How do you cover a protein surface that mixes greasy side chains, charged groups and loops with exposed backbone, without burying polar atoms that have no partner? That is the problem this site poses to a nanobody. The target is a polymerase nucleotidyl transferase domain-containing protein from Hyphomicrobiales. All structures and binding outcomes below are computed, not measured.

Target sequence: MRRDELIEGILAEADAIRALGATALYIFGSRARDEARDDSDLDAYVDVAPERFGLVELVRLEDLLKSALQIEVQLSTRDALHPRLRARIEREAVRVL

Starting nanobody: QLQLVESGGGLVQAGGSLRLSCTASGFTFIMGWFRQGPGKEREFVASIWRSGRNIYYADSVKGRFTISRDNAKNTLYLQMNSLKSEDTAVYYCATHGYGTDDEDAVGSEIYWGKGTRVTVSS

This is the structural model for those sequences.
């Protein structure tokens, strides 16, 4: 799946994504660079409203994206990005929502 | 890799209590419990942020179950009181976090334990 198709698929779910407590969504990694193999995971992270966002919302959001895009999704929050990689990930990330 | 090990499951009579524990290896932000009953889809039970604030419960367990965590021991708990037959399930610990291994360093993931079985008899 090309990056523009991924972005379109995510945008089609924008209302559901926001209803789960995400305030922004970013993609990064090989799919954001349009360099992914067919079996590559989608790497994404979200900004969240922490008073409305818990583990169920994270799991549901990952499942929503996996179902909508028909690929494996590795979903994180900004605060849970590995500290050694956070700056690099944030620089390469493409904001979708 | 982050590993989760649940304990505390067993057989209990309706109206009884059990306490589940889950110990994590690695850094954990949001932790929680899910369960899967016989012939049912996995469902959310409870979650808690690392700060100990922002606690959420499924409506079916609110008032009966209490989630807590001890960050010094990297351990999550679920106190289950007033157990009913419909609480019979495999209970899975889950967390959002990352392991101590640099090779996991692309980003954090959701990790799942193998589960602990709870059976509530009438």
């Amino acid at each position: 799946m090309r990056r523009d198709e991924l972005i379109e698929g995510i945008l089609a779910e924008a209302d559901a994504i926001r209803a789960l407590g995400a305030t922004a969504l970013y993609i990064f990694g090989s799919r954001a660079r349009d360099e992914a193999r067919d079996d590559s995971d989608l790497d994404a992270y979200v900004d969240v409203a922490p008073e409305r966002f818990g583990l169920v919302e994270l799991v549901r959001l990952e499942d929503l994206l996996k179902s909508a895009l028909q690929i494996e999704v590795q979903l994180s929050t900004r605060d849970a990005l590995h500290p050694r990689l956070r700056a690099r990930i944030e620089r390469e990330a493409v904001r979708v929502l | 890799q982050l590993q989760l090990v649940e304990s505390g499951g067993g057989l209990v009579q309706a109206g009884g209590s059990l306490r589940l524990s889950c110990t994590a290896s690695g850094f954990t932000f949001i932790m929680g419990w899910f369960r899967q009953g016989p012939g049912k889809e996995r469902e959310f039970v409870a979650s808690i942020w690392r700060s100990g604030r922002n606690i959420y419960y499924a409506d079916s367990v609110k008032g009966r179950f209490t989630i807590s965590r001890d960050n010094a021991k990297n351990t999550l708990y679920l106190q289950m009181n007033s157990l009913k037959s419909e609480d019979t399930a495999v209970y899975y610990c889950a967390t959002h976090g990352y392991g101590t291994d640099d090779e996991d360093a692309v980003g954090s993931e959701i990790y799942w334990g193998k589960g602990t079985r709870v059976t509530v008899s009438s």

Numbering runs sequentially along each chain and follows no antibody scheme. Each swap is made in the binder and compared with the working design, meaning the best one so far.

Step 1 is p.Asn54Tyr, replacing an asparagine that hydrogen-bonds to the backbone of target Pro50. Predicted binding is far stronger than at the start, and the swap is kept. The tyrosine lies against target Pro50 and Glu51, and binder Ser47 gains a hydrogen bond to the backbone of target Leu55. A ring covering this loop is probably worth more than the original polar contact.

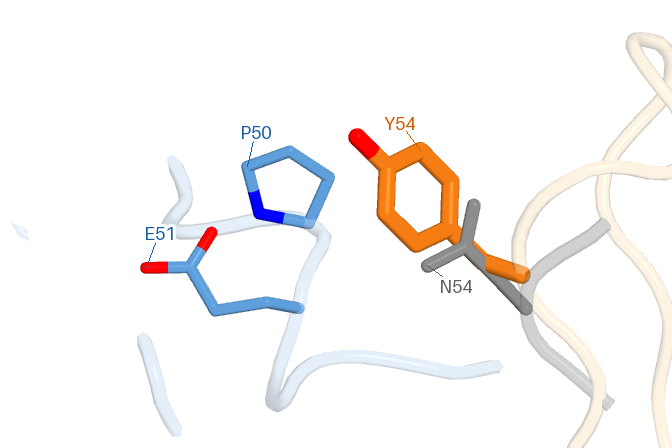
The p.Asn54Tyr swap beside target Pro50 and Glu51, with the old side chain gray, the new one orange and target residues blue. Each close-up shows one of several predicted models, with close polar atoms joined by dashes; the description keeps to bonds found in a majority of the models.

Step 2, p.Ser108Gly, removes a side chain that hydrogen-bonds to target Ser76 and touches Ala80. Here the swap raises predicted binding, so it carries forward. Binder Gly108 and Val106 now make backbone-to-backbone hydrogen bonds with target Ala80 and His82, respectively. Losing the side chain seems to let the main chains come together.

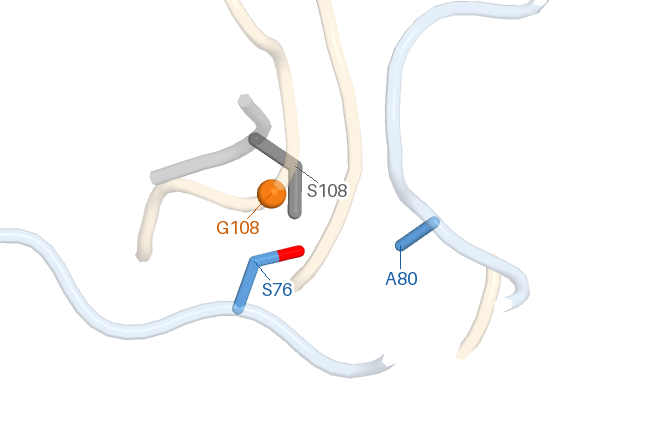
The p.Ser108Gly swap with target Ser76 and Ala80.

Step 3, p.Gly108Val, replaces that glycine, with its backbone bond to target Ala80. The variant's modelled affinity drops sharply, and glycine stays. Valine touches target Ser76 and Ala80, but the backbone bond goes, and binder His96 loses its hydrogen bonds to target Thr77 and its contact with Ala80. The branched side chain likely acts as a wedge.

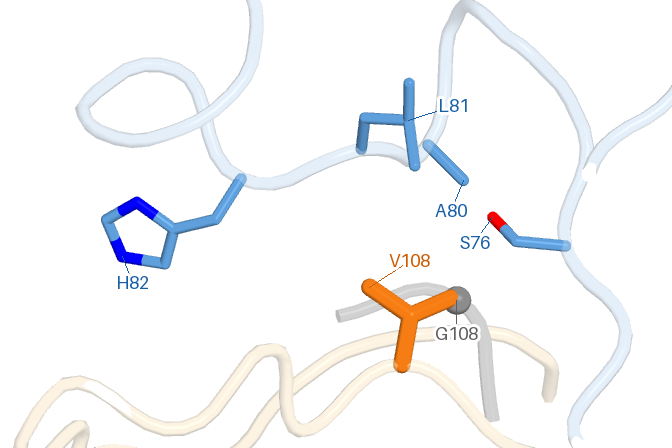
The p.Gly108Val swap with target Ser76, Ala80, Leu81 and His82.

Step 4, p.Gly108Glu, changes the same glycine next to target Ala80. It yields a binder expected to grip less firmly than the working design, and is dropped. Glutamate only grazes target Gln74. Binder Ala105 picks up target Phe28 and Ile89, but the hydrogen bonds gained by binder Ser47 and Val106 disappear. Again, a side chain here appears to disturb the close fit.

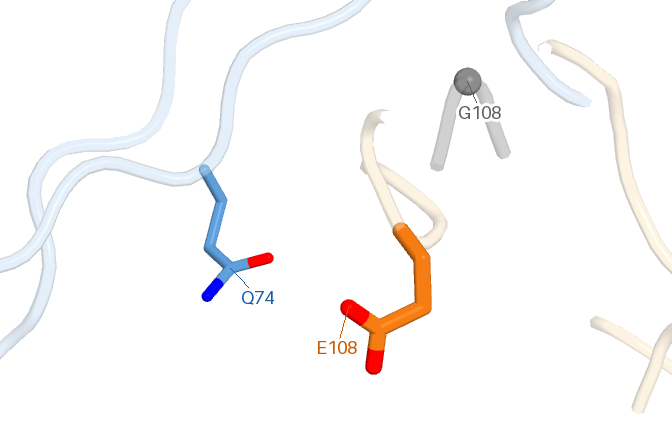
The p.Gly108Glu swap near target Gln74, with the old binder laid onto the new pose.

Step 5, p.Glu103Pro, alters a residue with no consistent target contact. Against the working design, the variant ties on predicted affinity and is not adopted. Proline just brushes target Arg84, which suggests a peripheral position.

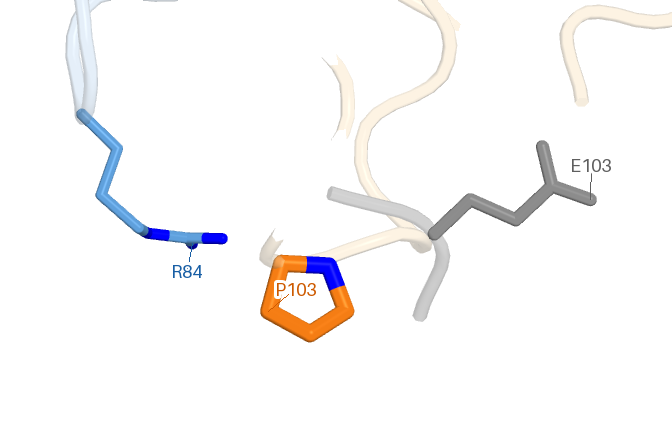
The p.Glu103Pro swap near target Arg84, with the old binder laid onto the new pose.

Step 6 is p.Gly99Asp, at a glycine in light contact with target His82. Computed binding is about equivalent, so glycine remains. Aspartate touches that histidine just as lightly. Elsewhere, binder Glu103 gains a salt bridge to target Arg84, while binder Trp49 and Tyr98 lose contact with target Phe53 and Ala80, respectively. Gains and losses may cancel.

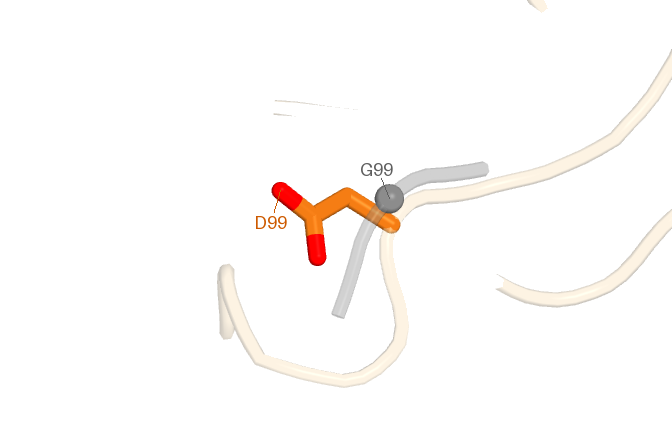
The p.Gly99Asp swap, with no target residue near enough to draw.

Step 7, p.Thr95Arg, replaces a threonine that grazes target Leu55. Here the swap keeps predicted binding roughly steady and is left out. Arginine finds no stable partner on the target, so despite small shifts elsewhere, this position probably contributes little.

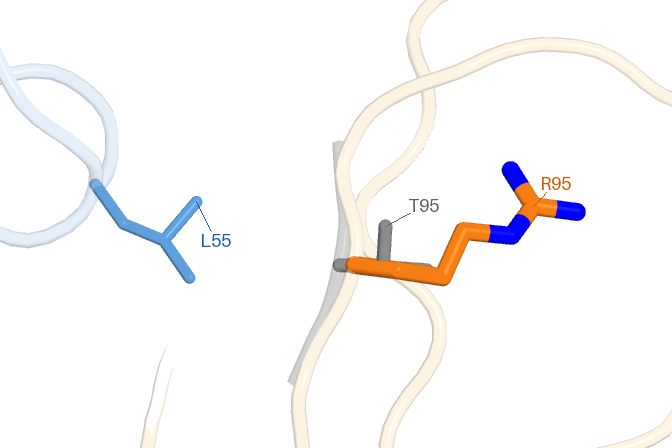
The p.Thr95Arg swap with target Leu55.

Step 8, p.Gly32Met, changes a glycine that also just reaches target Leu55. The variant's predicted affinity falls steeply, and it is discarded. The modelling gives no reliable placement for the complex, so there are no new contacts to read. One possibility is that methionine fills space the target leucine needs.

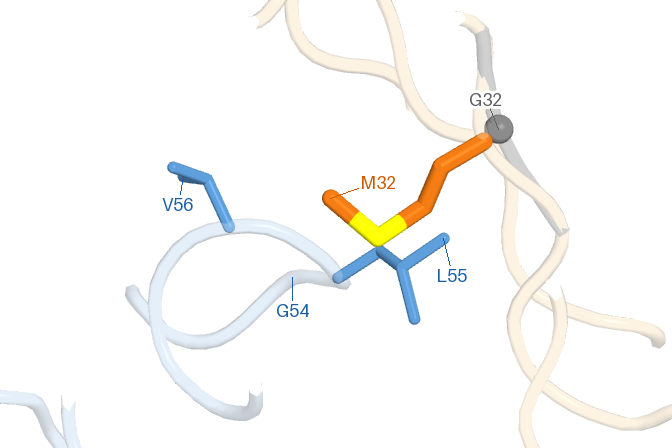
The p.Gly32Met variant laid onto the earlier design's pose, with target Gly54, Leu55 and Val56.

Step 9 is p.Trp49Phe. The tryptophan rests against target Val48, Pro50 and Phe53 and hydrogen-bonds to the Phe53 backbone. The swap yields a binder predicted to hold on less firmly, so tryptophan stays. Phenylalanine retains target Pro50 and Phe53 but loses Val48 and the hydrogen bond, as one might expect from a smaller ring without the indole NH.

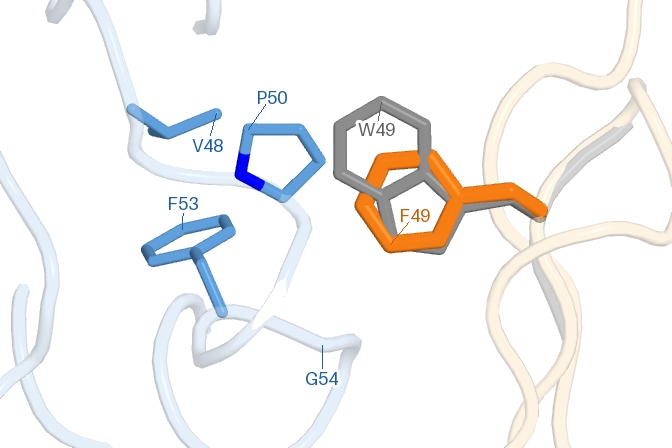
The p.Trp49Phe swap with target Val48, Pro50, Phe53 and Gly54.

Step 10, p.Ile110Gln, replaces an isoleucine nestled against target Leu58 and Val59. Against the working design, the variant loses heavily on computed affinity and is rejected. Glutamine keeps both neighbors and even hydrogen-bonds to target Glu62. That bond apparently cannot repay the cost of putting a polar amide on a hydrophobic helix face.

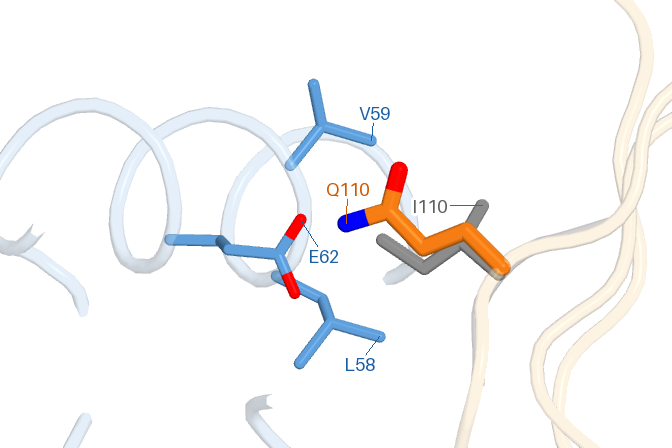
The p.Ile110Gln swap with target Leu58, Val59 and Glu62.

Step 11 is p.Tyr56Asp. The tyrosine hydrogen-bonds to the backbone of target Pro50, Glu51 and Arg52, and lies against Glu51, Phe53 and Gly54. Predicted binding is weaker, and tyrosine is retained. Aspartate gives up that network and sits near target Glu57, so charge repulsion probably adds to the loss.

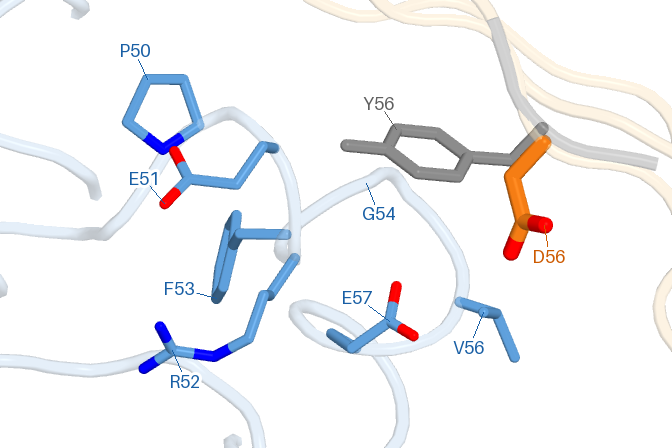
The p.Tyr56Asp swap with the target's Pro50 to Gly54 loop, Val56 and Glu57.

Step 12, p.Ile30Trp, changes a residue in contact with target Phe53 and Leu55. Here the swap greatly lowers modelled binding and goes no further. Tryptophan meets target Gly54 and Leu55, and although some contacts form elsewhere, binder Phe29 loses target Asp79, binder Trp49 loses target Val48, and binder Ser47 loses its hydrogen bond. The extra bulk likely pushes the interface out of register.

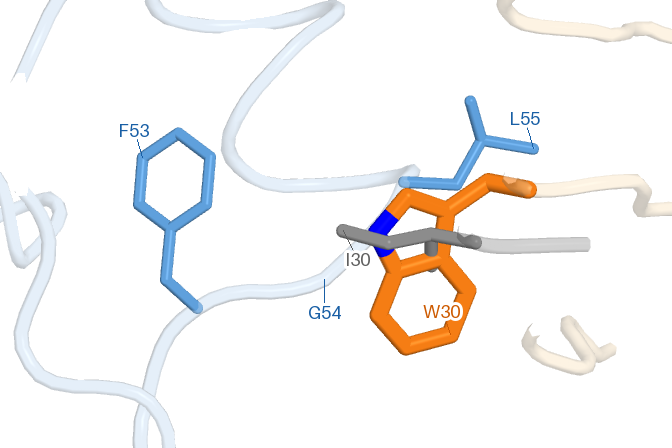
The p.Ile30Trp swap with target Phe53, Gly54 and Leu55.

Step 13, p.Phe29Leu, replaces a ring lying on target Asp79 and Ala80. The variant's predicted affinity increases, and it becomes the working design. Leucine touches only target Asp79, and binder Phe34 loses contact with target Val56. The contacts do not explain this gain.

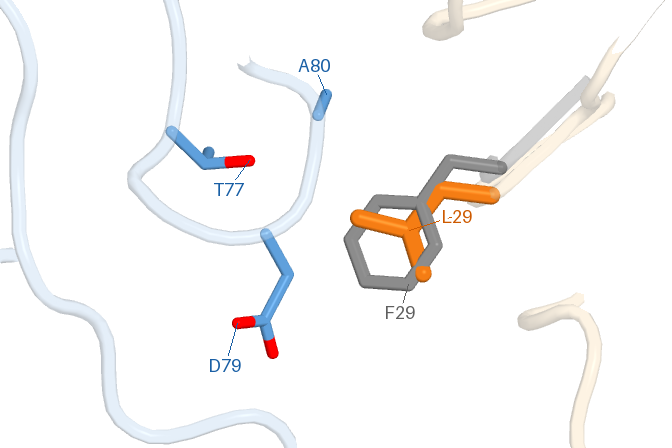
The p.Phe29Leu swap with target Thr77, Asp79 and Ala80.

Step 14, p.Gly107Leu, alters a glycine that skims target Ser76, Ala80 and His82. It yields a binder expected to grip about as firmly, and is not carried forward. Leucine reaches target Phe28, Gln74 and Ser76, and the backbone of binder Gly108 bonds to target Ser76. However, binder Val106 loses its backbone bond with target His82, which may offset those gains.

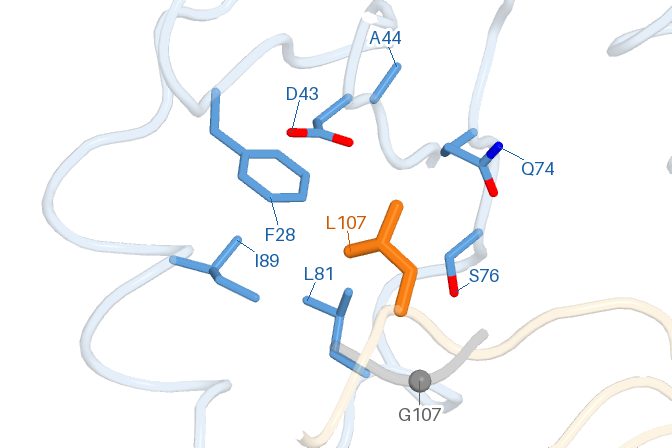
The p.Gly107Leu swap among target residues including Phe28, Gln74 and Ser76.

Step 15, p.Tyr54His, exchanges the ring covering target Pro50 and Glu51. Against the working design, the variant ties on modelled affinity, so tyrosine stays. Histidine covers the same residues, suggesting that a flat ring matters more here than the hydroxyl.

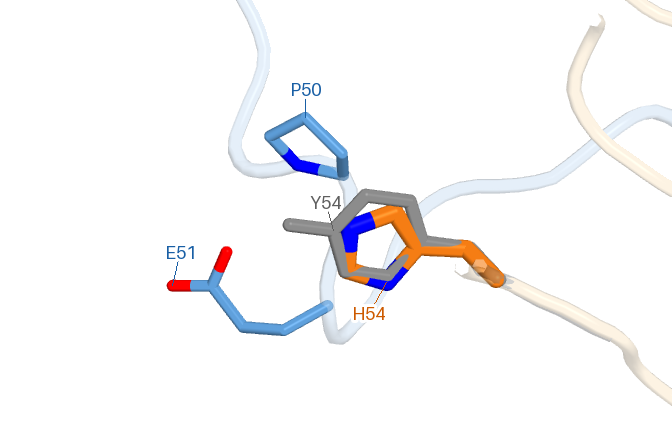
The p.Tyr54His swap with target Pro50 and Glu51.

Step 16, p.Glu109Lys, reverses the charge of a residue that brushes target Gln74. Predicted binding is about equivalent, and the swap is not taken. Lysine makes no lasting target contact, though the backbone of binder Gly108 gains a bond to target Ser76. Charge seems to matter little at this position.

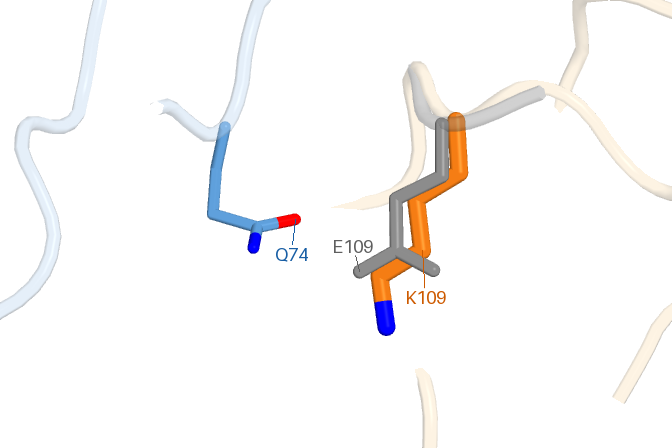
The p.Glu109Lys swap with target Gln74.

The best design overall is p.Phe29Leu + p.Asn54Tyr + p.Ser108Gly. It has a confidently modelled interface and is predicted to bind far better than the start.

Final sequence: QLQLVESGGGLVQAGGSLRLSCTASGFTLIMGWFRQGPGKEREFVASIWRSGRYIYYADSVKGRFTISRDNAKNTLYLQMNSLKSEDTAVYYCATHGYGTDDEDAVGGEIYWGKGTRVTVSS

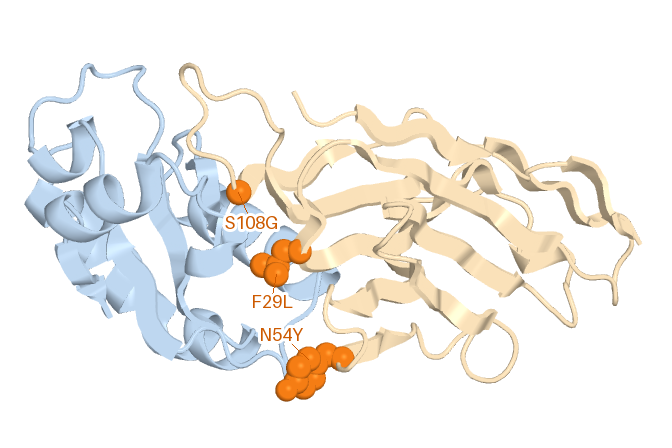
The whole final complex, with the target pale blue, the binder pale orange and side chains that differ from the start as orange spheres.

So what does this target want? At its Pro50 to Gly54 loop, the predictions favor aromatic binder residues: Trp49 and Tyr56, which combine packing with hydrogen bonds to the target backbone, and tyrosine or histidine at binder position 54. On the target helix carrying Leu55, Val56, Leu58 and Val59, they favor hydrophobic partners such as binder Ile30 and Ile110, alongside the untested Phe34 and Phe44. Along target Ser76 to His82, they favor leucine over phenylalanine at binder position 29 and glycine at 108, which appears to allow backbone pairing while binder His96 holds target Thr77.

On the binder, the predictions argue against a side chain at 108, much added bulk at 30 or 32, a smaller ring at 49, a polar residue at 110 and an acid at 56. The swaps tried at 95, 99, 103, 107 and 109 make little predicted difference.